# Side-chain recognition between a nanobody and an HxlR-type protein

The target was a bacterial protein containing an HxlR-type helix-turn-helix domain. The site addressed by the binder, a nanobody (VHH), combined aromatic and aliphatic side chains on helices with basic residues on a helix and a loop.

Target sequence: MRRYANSTSFKRSNCAVACTLDLIGDKWTLLIIRDMFFGKTRYKEFQDSEEGIPTNILTNRLRKLESAGLVAKSPYQKNPVRYEYRLTEAGRSLGPILKSIINWAGEYIPGVRRPKASQTRTTG

Starting nanobody sequence: QLQLVESGGGLVQAGGSLRLSCTASGFALLMGWFRQGPGKEREFVASIDGLYDDTYYADSVKGRFTISRDNAKNTLYLQMNSLKSEDTAVYYCAAGGVFRPGREEYYEYWGKGTRVTVSS

The two are predicted to dock like this:
């Protein structure tokens, strides 16, 4: 029998959907990721997003994303130290998931912003 | 390791049309076209984002060129109408992970290019 140090600790189960939700399945995390996809890197930029993420939640979610390897932080200022946050390669691999959410919501949720290919309506 | 393969280049008379295609091996948020004419530096042509398909164009091509993508096929298109001799260039498909459309340094992956020649 091969021995491993058990380096994997599942919060609820080893189900891929459950594991994914445990990382990004709250109402804020994917919005932060969306903002990083559009070039935002600074804490205030995330804080200023239209959805109005509370400061304590933003701080917690950025730390969680960094610990999960989806986001890297690096200093851009000293005295006081301030950080930039950028998607890692693993974080950028979430792009297709975001695209699927946008496409599904555009089809099934009235009034949401949709990709231009699905925005063929004209006034009149 | 995103792979980008262009096609559709060729010889066309001024006033004519040509459609370029670029097939990508996977998703990229930022995709676009650059071109390099004889003796010139490479310049931005057009870009599109992978989430909402918002488009951006260089002033020199606005109204004549249309960028689009087929999300199901990971394919980027550039429809070039009303071509001018000044449009003669090697056209490169490019992709990046962050949407900064006009900034070449944000495009991490590049195709080998496809040549477009517009004869007068």
């Amino acid at each position: 029998m091969r021995r491993y140090a058990n380096s994997t600790s599942f919060k609820r189960s080893n189900c891929a959907v459950a594991c994914t939700l445990d990382l990004i399945g709250d109402k804020w995390t994917l919005l932060i990721i969306r903002d990083m996809f559009f070039g935002k890197t600074r804490y205030k930029e995330f804080q200023d997003s239209e959805e109005g993420i509370p400061t304590n939640i933003l701080t917690n979610r950025l730390r969680k994303l960094e610990s999960a390897g989806l986001v890297a932080k690096s200093p851009y200022q000293k005295n006081p130290v301030r950080y930039e946050y950028r998607l890692t390669e693993a974080g950028r691999s979430l792009g297709p998931i975001l695209k699927s959410i946008i496409n599904w919501a555009g089809e099934y949720i009235p009034g949401v912003r949709r990709p231009k290919a699905s925005q063929t309506r004209t006034t009149g | 390791q995103l792979q980008l393969v262009e096609s559709g280049g060729g010889l066309v008379q001024a006033g004519g049309s040509l459609r370029l295609s670029c097939t990508a091996s996977g998703f990229a948020l930022l995709m676009g076209w650059f071109r390099q004419g004889p003796g010139k530096e490479r310049e931005f042509v057009a870009s599109i984002d992978g989430l909402y398909d918002d488009t951006y164009y260089a002033d020199s091509v606005k109204g004549r060129f249309t960028i689009s993508r087929d999300n199901a096929k990971n394919t980027l298109y550039l429809q070039m109408n009303s071509l001018k001799s000044e449009d003669t260039a090697v056209y490169y498909c490019a992709a990046g992970g962050v949407f900064r459309p006009g900034r070449e340094e944000y495009y991490e992956y590049w195709g080998k290019g496809t040549r477009v020649t517009v004869s007068s």

Residues are numbered sequentially along each chain, without an antibody numbering scheme. All structures and binding effects described here were computed, and none was measured.

In the starting model, the binder's F27 lay against target G95 and P96, its L29 against F37, and its D49 and F99 against F38. Binder L51 nestled among target F38, L98, K99 and I102, while binder Y52 covered I102 and R113. The binder's D53 and D54 formed salt bridges with target K99 and R113, respectively. Each step was made on the template, meaning the best design so far, and compared with it.

## Step 1: A28N/L29F/D49E

The combination A28N/L29F/D49E was predicted to diminish binding. Binder A28 had no lasting contact with the target, whereas L29 and D49 rested on target F37 and F38. The variant could not be placed reliably, so its contacts offered no explanation and no single edit could be blamed. The starting design remained the template.

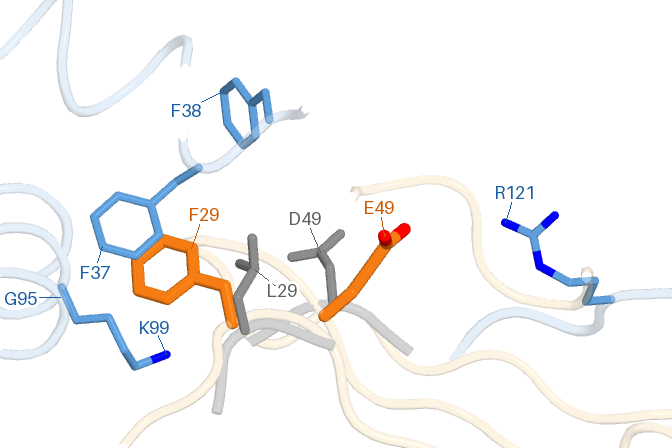
L29F and D49E are shown near target F37, F38, G95 and K99, with old side chains in gray, new ones in orange and target residues in blue. Throughout, dashed lines are the polar contacts of just the one model drawn; the text counts only contacts that most of the models share.

## Step 2: D53Q/V98Y/F99H

D53Q/V98Y/F99H gave a poorer predicted binder and was dropped. The edits removed the charge that paired with target K99, enlarged a valine that grazed target M36, F37 and G39, and put a more polar ring where binder F99 had met target F38. Any of these might have mattered, but the variant's position on the target was uncertain.

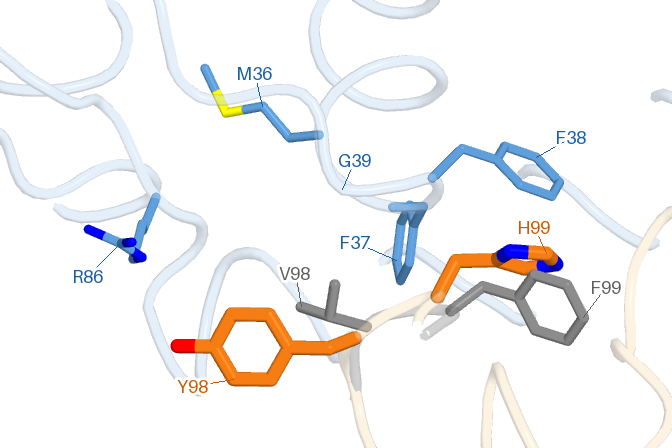
V98Y and F99H are overlaid on the template's pose beside target M36, F37, F38 and G39.

## Step 3: Y52L/D53I/F99M

The predicted effect of Y52L/D53I/F99M was negative, and the template was kept. Aliphatic side chains replaced the ring facing target I102 and R113, the acid facing K99 and the ring facing F38. Hydrophobic character alone may have been a poor substitute for shape and charge, although no dependable arrangement emerged to test that reading.

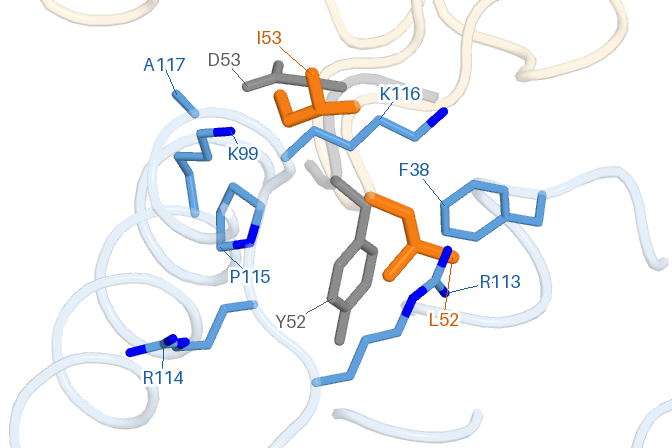
Y52L and D53I are superimposed on the template's pose near target K99 and the stretch from R113 to A117.

## Step 4: L29F/D49E/D54T

L29F/D49E/D54T was expected to reduce affinity and was not retained. Besides enlarging the side chains next to target F37 and F38, it exchanged binder D54 for a neutral threonine, which cannot form a salt bridge with target R113. Without a trustworthy model of the complex, the contributions could not be separated.

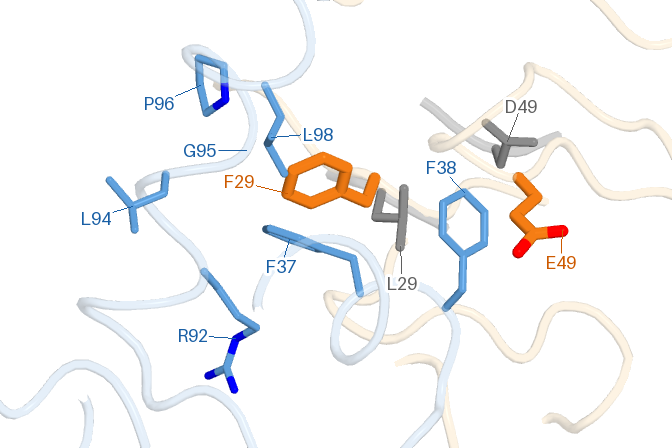
L29F and D49E are laid onto the template's pose with target F37, F38, R92 and nearby residues.

## Step 5: D54W

The single edit D54W was predicted to diminish binding. A small carboxylate paired with target R113 gave way to a bulky, uncharged indole, and the variant found no well-defined placement. Lost charge pairing was a plausible cause, as was crowding. Aspartate stayed in the template.

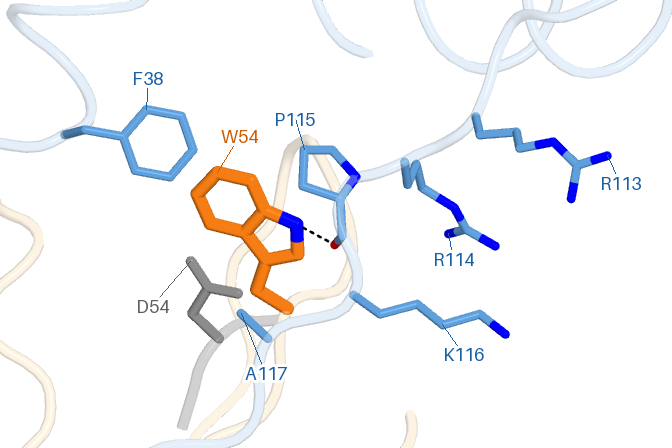
D54W is shown with target F38 and the stretch from R113 to A117.

## Step 6: Y52K/D53T/V98D

With Y52K/D53T/V98D, the nanobody became a poorer predicted binder. Lysine brought positive charge to a position facing target R113, threonine removed the charged partner of target K99, and aspartate introduced an acid near the nonpolar target M36 and F37. Each was a possible liability, but the binding geometry was unresolved. None was carried forward.

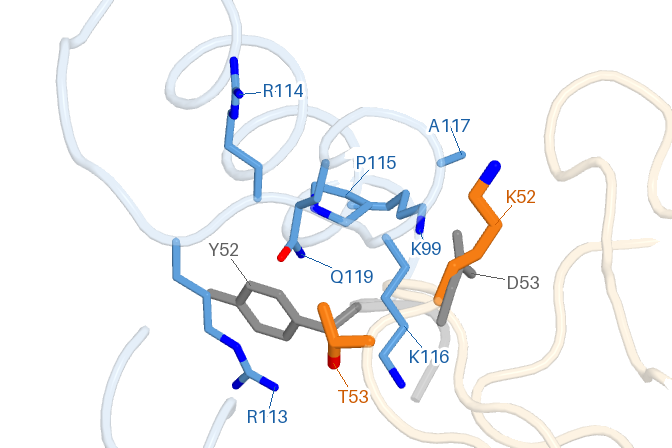
Y52K and D53T are overlaid on the template's pose near target K99, R113, P115 and K116.

## Step 7: L29F

On its own, L29F was predicted to boost binding. Leucine had contacted target F37, whereas phenylalanine reached both F37 and F38, and binder V98 also settled against F37. The broader ring probably matched this aromatic patch better. The variant became the template, showing that an edit from a rejected combination could still be useful alone.

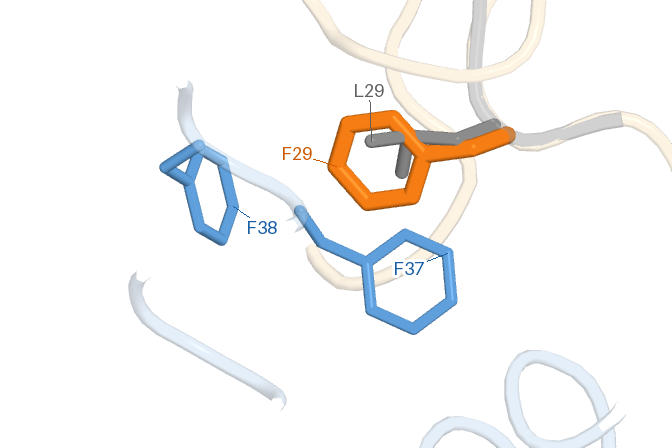
L29F is shown beside target F37 and F38.

## Step 8: G50Y/G97P/F99W

The predicted effect of G50Y/G97P/F99W was positive. In the template, binder G50 only brushed target K99; tyrosine lay across G95, P96 and K99, and its backbone hydrogen-bonded to K99. Proline turned a glancing approach to target R92 into a packing contact. Tryptophan preserved the backbone hydrogen bond with target F37 and leaned on F38, while binder V98 gained contact with target G39.

The larger side chains presumably buried more surface, and proline may have stiffened the binder's loop, but their individual shares were unknown. All three edits entered the template.

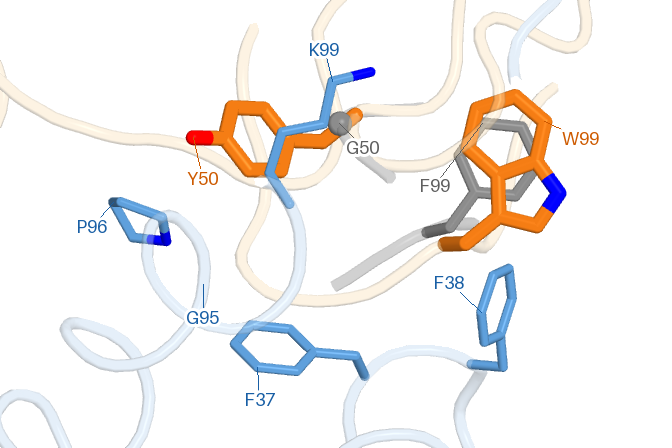
G50Y and F99W are shown with target F37, F38, G95, P96 and K99.

## Step 9: F29Y

F29Y was expected to reduce affinity sharply. Tyrosine kept contact with target F37 and reached R92, hydrogen-bonding to its backbone, but left F38. Binder F27 also lost target G95 and P96, and binder L51 no longer packed against target K99.

New contacts from binder Y52 to target F38 and from binder R100 to target E45 did not compensate. Accommodating the hydroxyl apparently drew the ring away from its nonpolar seat and disturbed the neighbouring packing. The template kept F29.

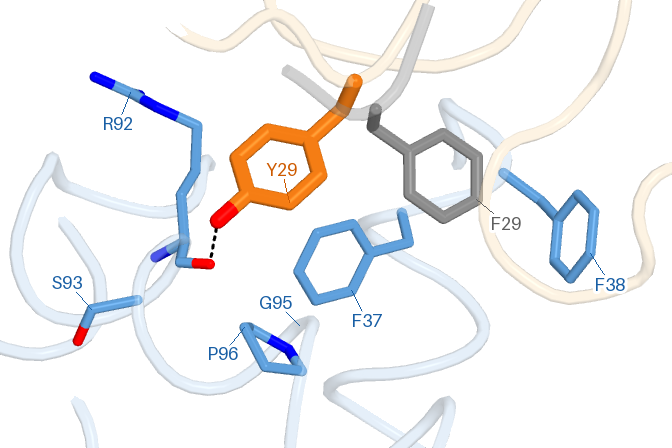
F29Y is shown among target F37, F38, R92, G95 and P96.

## Step 10: D49E

D49E was predicted to boost binding greatly and was adopted. Aspartate had scarcely reached target F38 in this template, whereas glutamate packed against it, as did binder Y52. Because the charge was unchanged, the benefit probably came from the reach of the extra methylene group. The same edit had appeared in steps 1 and 4, where its companion edits or the earlier template may have masked its value.

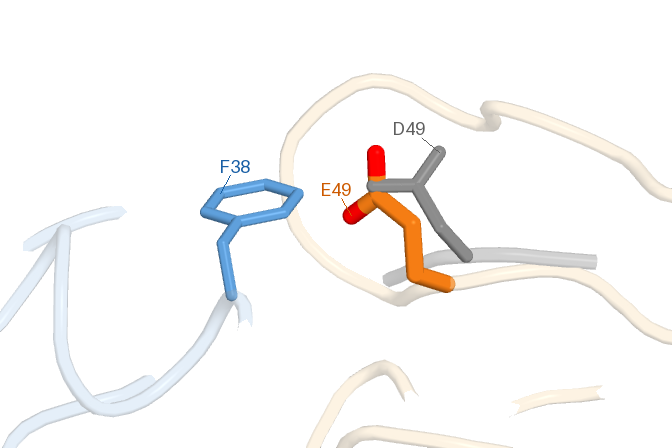
D49E is shown next to target F38.

## Step 11: A28G/L30Q/T55D

A28G/L30Q/T55D yielded a better predicted binder. Binder positions 28 and 30 made no persistent target contact before or after. T55 had likewise been unengaged, but D55 formed a salt bridge with target K116; meanwhile, binder Y52 lost its contact with target F38. The new charge pair was the most visible explanation, though it was never tested alone. The three edits were carried forward together.

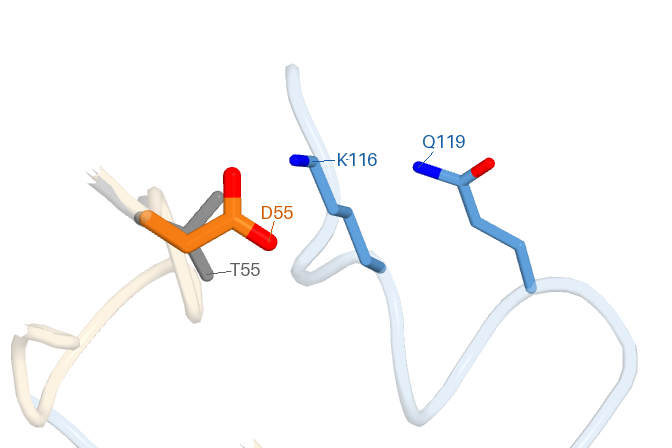
T55D is shown with target K116 and Q119.

## Step 12: Y52S

The predicted effect of Y52S was strongly negative. In the template, binder Y52 spread over target I102, R113, R114 and P115 and shared a backbone hydrogen bond with K116. Serine was probably too small to cover that surface, although the variant could not be positioned with confidence. The template was unchanged.

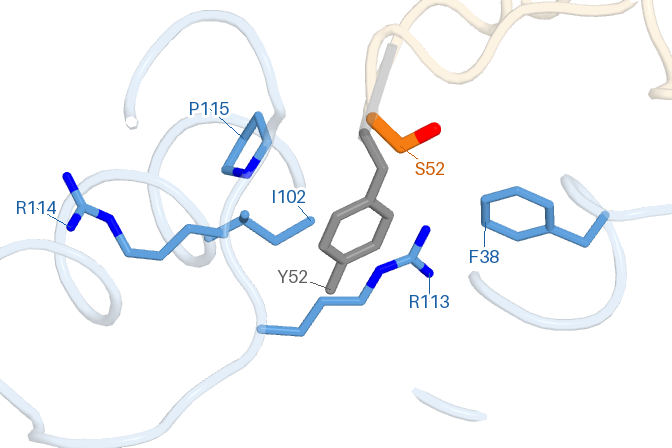
Y52S is superimposed on the template's pose beside target F38, I102, R113, R114 and P115.

## Step 13: Y52N

Y52N made a much poorer predicted binder and was set aside. Asparagine retained the backbone hydrogen bond with target K116 and contact with R113, but lost I102, R114 and P115. This suggested that the main-chain link was insufficient without the broad packing of the ring.

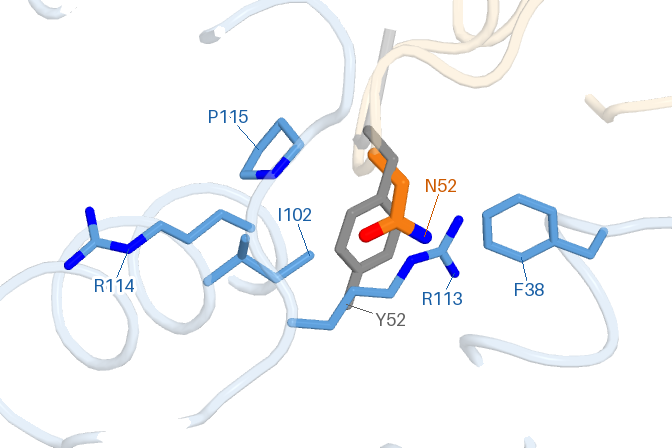
Y52N is shown with target F38, I102, R113, R114 and P115.

## Step 14: R100N

R100N was expected to reduce affinity. Binder R100 had rested against target G39 and hydrogen-bonded to its backbone, whereas asparagine made no sustained contact. Although it can also donate hydrogen bonds, asparagine was probably too short to span the gap. Arginine was retained.

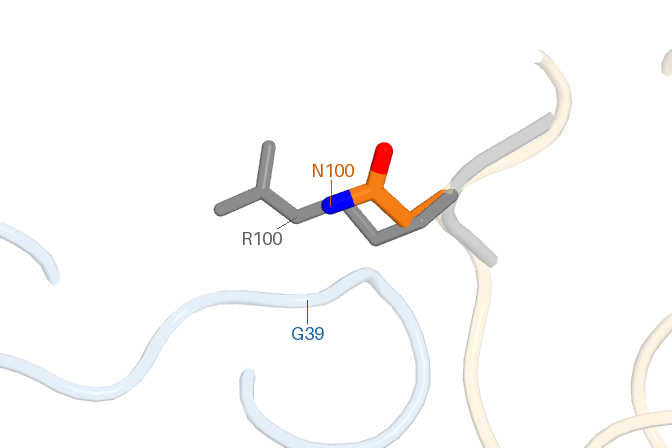
R100N is shown near target G39.

## Step 15: Y52I

Y52I was predicted to diminish binding severely and was rejected. Isoleucine touched target R114 and P115 but lost I102, R113 and the backbone bond with K116. The nanobody also shifted, breaking the contact of its F29 with target F38, the backbone hydrogen bond of its L51 with K99, and the salt bridge of its D54 with R113. A branched aliphatic group seemed unable to hold the alignment that the flat ring had supported.

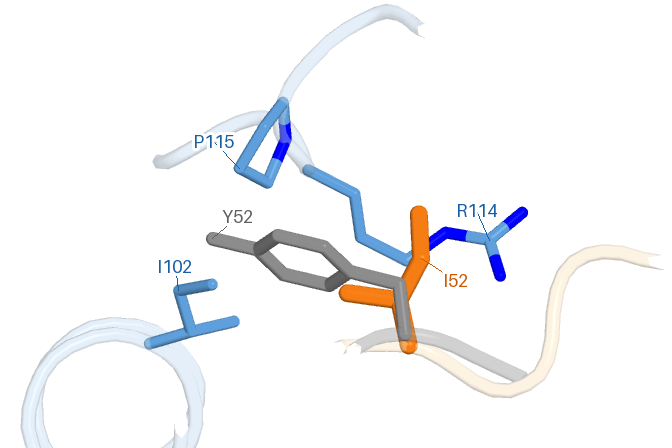
Y52I is shown with target I102, R114 and P115, with the template laid onto the variant's pose.

## The final design

The best design was the template established in step 11, a far better predicted binder than the starting nanobody. It carried A28G/L29F/L30Q/D49E/G50Y/T55D/G97P/F99W, and its interface was modelled with confidence.

Final nanobody sequence: QLQLVESGGGLVQAGGSLRLSCTASGFGFQMGWFRQGPGKEREFVASIEYLYDDDYYADSVKGRFTISRDNAKNTLYLQMNSLKSEDTAVYYCAAGPVWRPGREEYYEYWGKGTRVTVSS

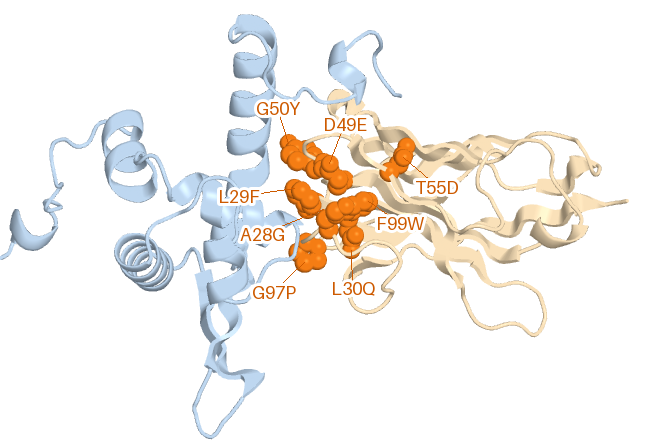
The whole final complex is shown with the target in pale blue, the binder in pale orange and the side chains that differ from the start as orange spheres.

## What the target wants from a binder

The predictions favored close packing around target F37 and F38, supplied by phenylalanine at binder position 29 and glutamate at 49, alongside L51, V98 and W99. Binder Y50 and P97 extended the covered surface along the target helix from R92 to K99, although they and W99 were supported only as a group. Tyrosine was preferred at binder position 52, spanning target I102 and the loop from R113 to P115.

Around this core, the models favored acids at binder positions 54 and 55, facing target R113 and K116, and a long hydrogen-bond donor at 100 to reach target G39. Binder D53 ended up hydrogen-bonded to the backbone of target A117, but was never edited alone.

The predictions argued against adding a hydroxyl to the ring at binder position 29, placing small polar or branched aliphatic residues at 52, replacing the acid at 54 with a bulky neutral group, and shortening the arginine at 100.